Client: A tryptophan on one of the target's loops stands out at this site, with several binder side chains gathered around it. The target is a bulb-type lectin domain-containing protein from Otomorpha, possibly just one domain of it, and the binder is a nanobody.

Target sequence: MRRNFLSMDEKLRKGDFLLSNNGEYKAVFQEDGNIVVYGWKPVWRSNTAGQTNASVLIMQGDCNCVMYTHGRALWHTNTHNPNVKDCRLTLRNDGRLVVENDGAVVWSSTN

Starting nanobody: QVQLQESGGGSVQAGGSLKLSCAASGRSISDYLLGWFRQAPGQDREFVATINTRGRTNYADSVKGRFTISRDNAKNTGYLQMNSLKPEDTAVYYCAARLLFTRGNPEHNIYWGQGTQVTVSS

Consultant: That tryptophan is W40, numbering sequentially along each chain rather than by an antibody scheme. The binder's L33, F37, F47, A96, R98 and I110 lie against it. Every structure and effect here comes from computer prediction, not measurement.

Client: What happens in the trial of R98I, in CDR3?

Consultant: Predicted affinity is lower. R98 rests on the target's W40 and hydrogen-bonds to the backbone of its E24 and G39. Isoleucine's side chain cannot make those bonds, a possible cause, though the variant has no reliable pose to inspect.

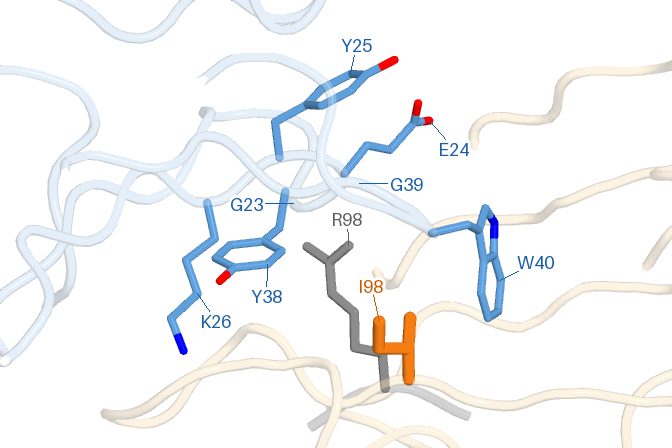
R98I with the target's E24, G39 and W40; in close-ups the old side chain is gray, the new one orange and target residues blue. Here and below, any dashes link polar atoms that lie close in one sampled model; a bond that most other predictions lack is treated as absent in the text.

Client: And L100F, also in CDR3?

Consultant: It is expected to hurt. L100 only grazes the target's F17, L19, G23 and K26. The model cannot place the variant confidently, so contacts offer no explanation. The starting design remains the incumbent.

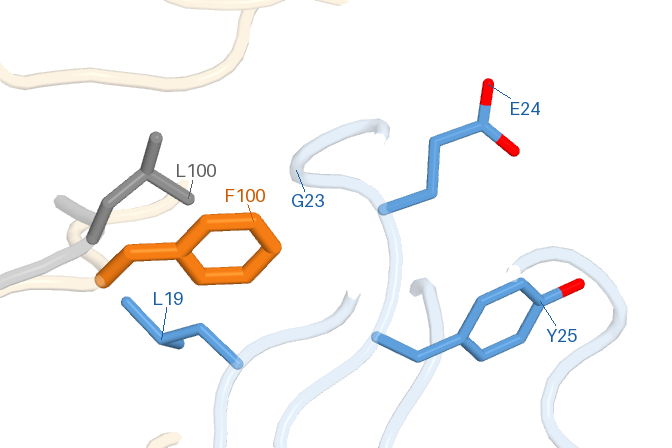
L100F with the target's L19, G23, E24 and Y25.

Client: What about R98F?

Consultant: This is a much poorer predicted binder, again with an uncertain pose. A ring could in principle stack on the target's W40, but it gives up arginine's charge and hydrogen bonding.

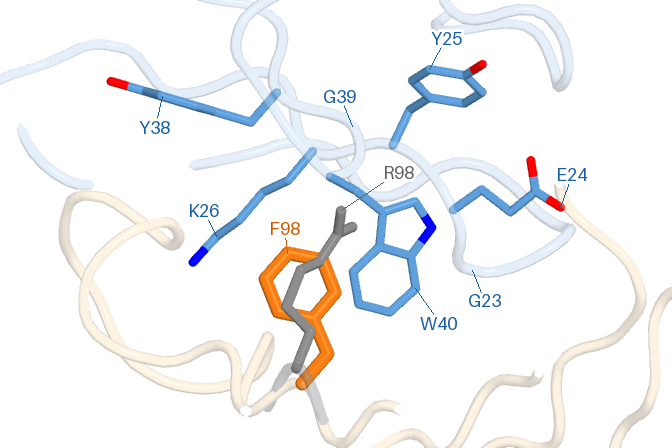
R98F with the target's E24, G39 and W40.

Client: How does F101S, further along CDR3, fare?

Consultant: Predicted affinity is essentially unchanged, and the incumbent stays. F101 lies against the target's R2 and L19, whereas serine just brushes R2 and F17. The binder's R98 loses its bond to E24, but its L100 and G104 gain contact with the target's K26, which may compensate.

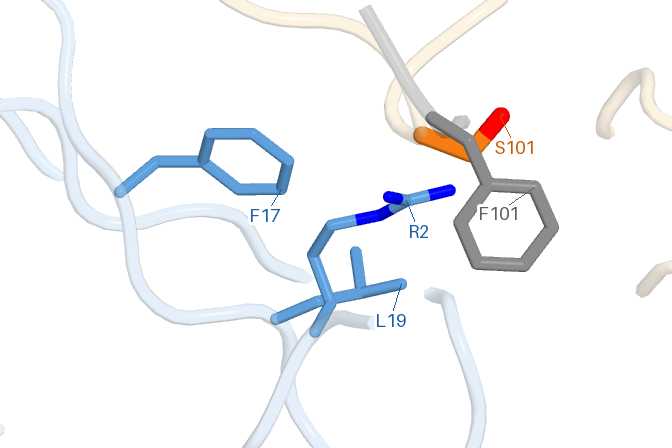
F101S with the target's R2, F17 and L19.

Client: And N58R, in CDR2?

Consultant: The design is more likely to bind, by the model, and becomes the incumbent. Asparagine lies against the target's E24 and hydrogen-bonds to it. Arginine keeps the packing and forms a salt bridge, so pairing opposite charges probably explains the gain.

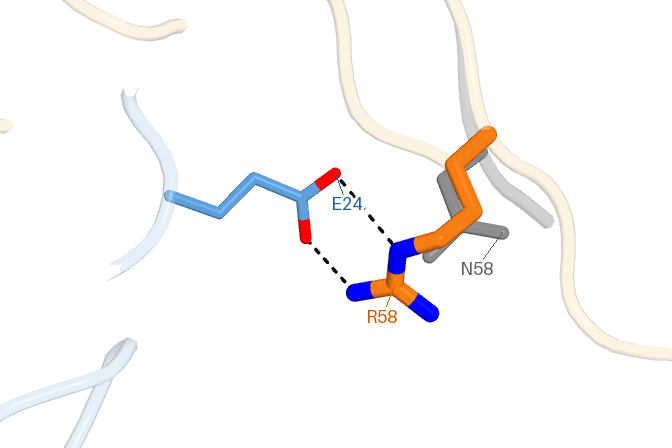
N58R with the target's E24.

Client: What does L100F do on this incumbent?

Consultant: Predicted affinity is much higher, and the replacement is carried forward with N58R. Here leucine touches the target's L19 and G23. Phenylalanine spreads across L19, E24, Y25, K26, Y38 and G39, and its backbone hydrogen-bonds to K26. The binder's N105 also reaches Q30, although its R98 loses the E24 bond and its E107 leaves Y38.

The larger ring seems to fill space that leucine leaves open. Since the same replacement is expected to hurt without R58, that arginine may settle the pose enough for the ring to fit.

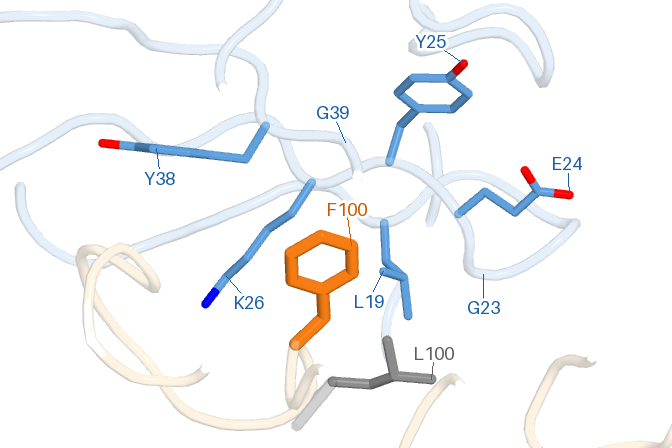
L100F with the target's L19, E24, Y25, K26, Y38 and G39.

Client: What comes of R98V?

Consultant: It is a poorer predicted binder than the incumbent. Valine still touches the target's W40, and the binder's E107 returns to Y38, but the hydrogen bond to G39 is gone. A short hydrocarbon apparently supplies only part of what arginine offers.

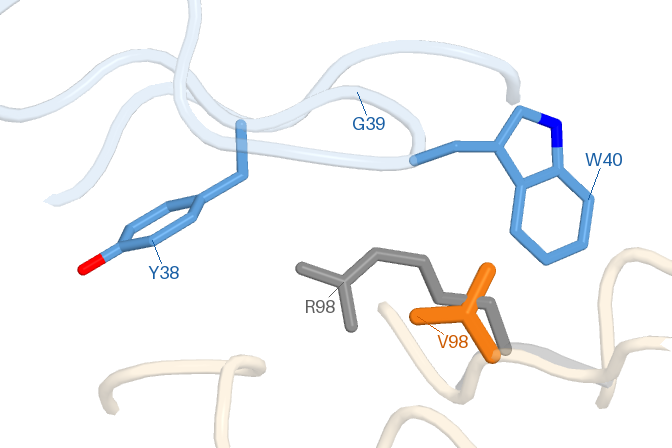
R98V with the target's Y38, G39 and W40.

Client: And I110L, late in CDR3?

Consultant: The model sees little difference, so I110 stays. Both isomers sit against the target's W40, suggesting that either hydrophobic shape serves. A new hydrogen bond from the binder's N105 to Q30 brings no evident benefit.

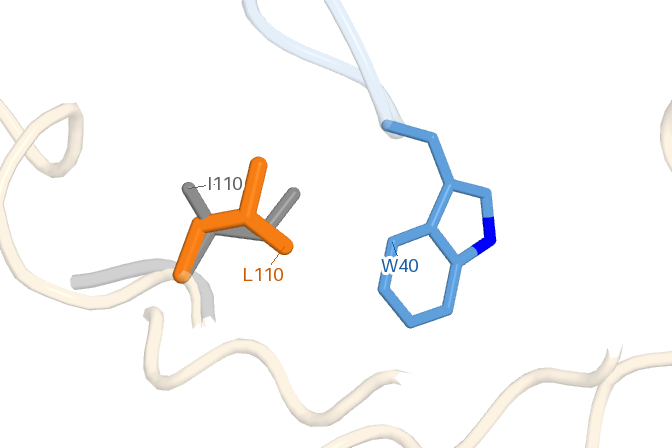
I110L with the target's W40.

Client: How about N105L, in the same loop?

Consultant: It is expected to hurt badly. Leucine keeps asparagine's contact with the target's Q30 but cannot hydrogen-bond to Y38. The binder's F100 also loses Y38, G39 and its bond to K26, touching G23 instead. The asparagine amide may therefore help hold the whole loop in place.

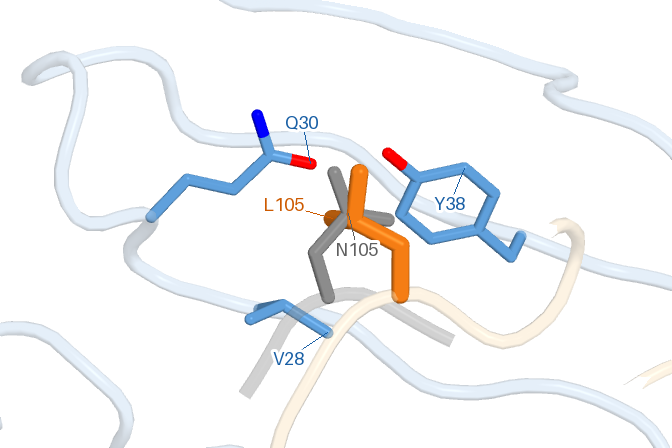
N105L with the target's V28, Q30 and Y38.

Client: What does L34V do in CDR1?

Consultant: Predicted affinity holds about level. Leucine and the smaller valine both have only marginal contact with the target's W40.

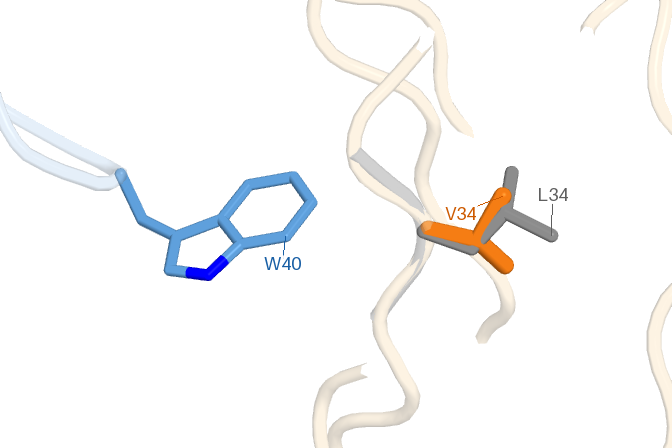
L34V with the target's W40.

Client: And L34M?

Consultant: It is about as likely to bind, by the model. Methionine also just skims the target's W40, so this position seems to contribute little directly. The incumbent keeps L34.

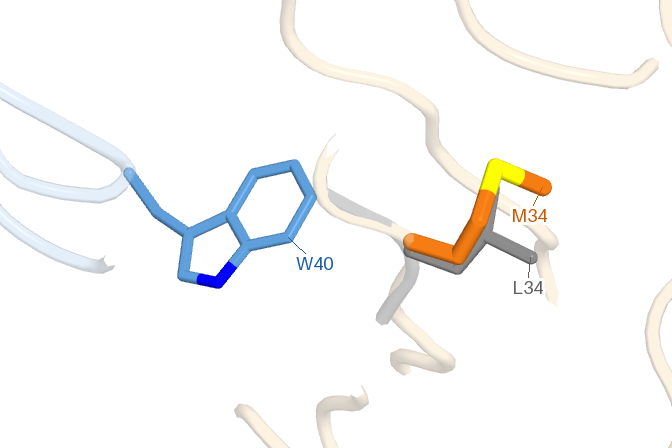
L34M with the target's W40.

Client: What is the result for T50S, in CDR2?

Consultant: Predicted affinity is far lower. Threonine packs against the target's E24, while serine hydrogen-bonds to it and touches W40, as does the binder's F47. However, F100 slips off the target's Y38 and G39, and N105 loses its bond to Y38. Threonine's methyl group may support an arrangement worth more than the new bond.

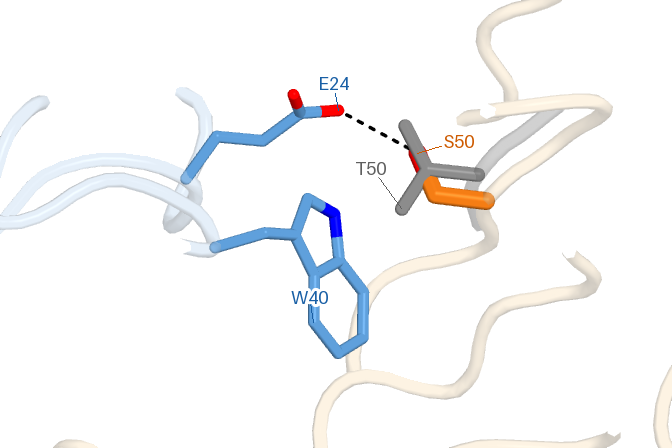
T50S with the target's E24 and W40.

Client: And R98Y?

Consultant: The design is much less likely to bind, by the model. Tyrosine keeps both the bond to the target's G39 and the contact with W40, so these alone are not enough. The binder's F100 loses Y38 and its N105 loses Q30. Taking all the replacements here together, arginine's charge and flexible reach may be what matters.

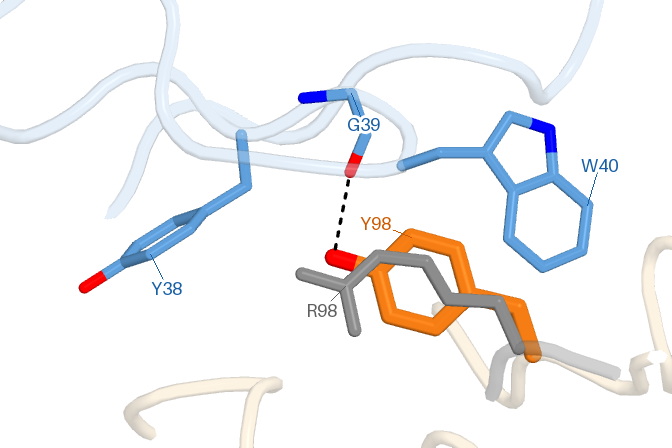
R98Y with the target's Y38, G39 and W40.

Client: How does G35M, in CDR1, turn out?

Consultant: It is a far poorer predicted binder. Glycine sits at the fringe of the target's W40, and a long side chain might crowd that tryptophan. With no dependable pose, this remains a guess.

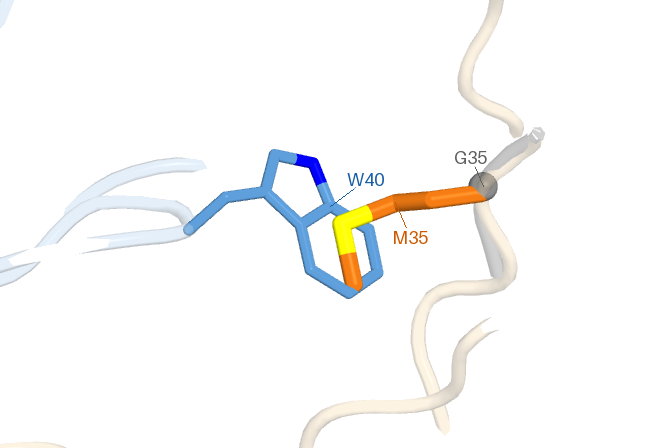
G35M laid onto the earlier design's pose, with the target's W40.

Client: And G104S, in CDR3?

Consultant: Predicted affinity is sharply lower. Glycine's backbone hydrogen-bonds to the target's G15 and K26. Serine loses those bonds and hardly reaches K26, while the binder's N105 leaves Q30. The loop probably needs glycine's small size or backbone freedom to approach so closely.

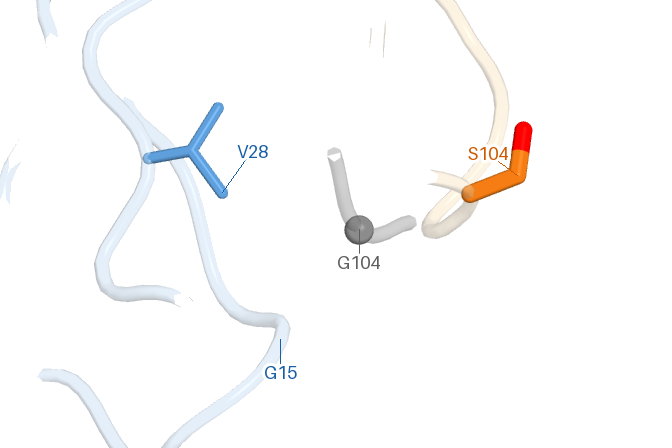
G104S with the target's G15 and V28.

Client: What about L33E, in CDR1?

Consultant: It is expected to hurt greatly. Leucine lies against the target's E24 and W40, and glutamate keeps only W40. The binder's R98 gains a salt bridge to E24, but its N52 and R56 lose N22, and its F100 loses G39. A negative charge near E24 plausibly disturbs the surrounding fit.

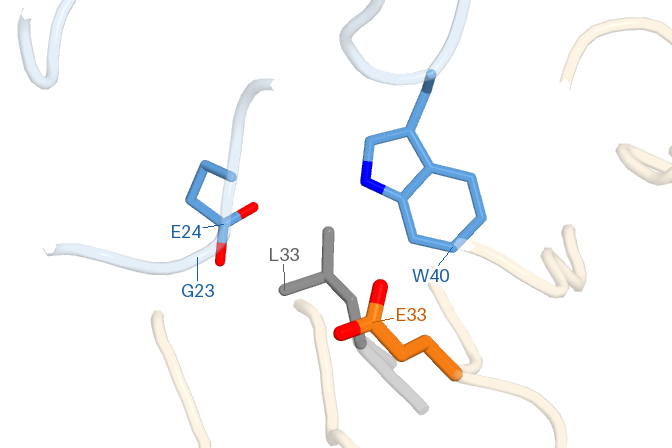
L33E with the target's G23, E24 and W40.

Client: Which design comes out best overall?

Consultant: The one carrying N58R and L100F, a far better predicted binder than the start, with a confidently modelled interface.

Final nanobody: QVQLQESGGGSVQAGGSLKLSCAASGRSISDYLLGWFRQAPGQDREFVATINTRGRTRYADSVKGRFTISRDNAKNTGYLQMNSLKPEDTAVYYCAARLFFTRGNPEHNIYWGQGTQVTVSS

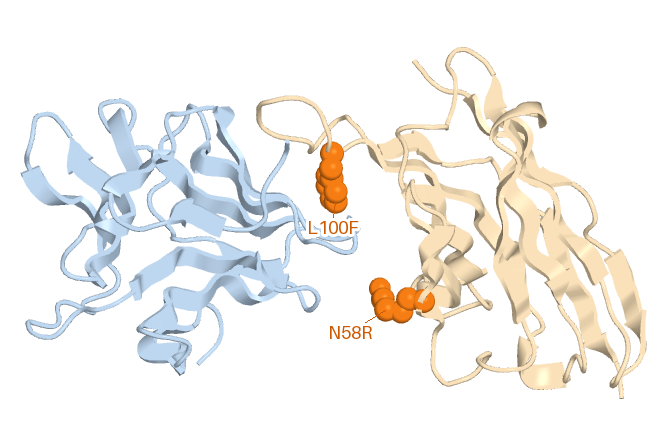
The whole final complex, target pale blue and binder pale orange, with side chains that differ from the start as orange spheres.

Client: So what does this target want from a binder?

Consultant: The predictions favor surrounding the target's W40 with hydrophobic side chains, including L33 and isoleucine or leucine at 110, together with arginine at 98. Its E24 suits a positive partner at 58 and threonine at 50. With R58 present, phenylalanine at 100 is favored for the patch around the target's L19, K26 and Y38. Glycine at 104 and asparagine at 105 supply hydrogen bonds to its G15, K26 and Y38.

Binder positions 34 and 101 tolerate the replacements tried. The predictions argue against hydrophobic or aromatic substitutes for R98, bulk at 35 and an acid at 33. They also disfavor serine at 50 or 104 and leucine at 105, small changes that unsettle modelled contacts beyond their own position.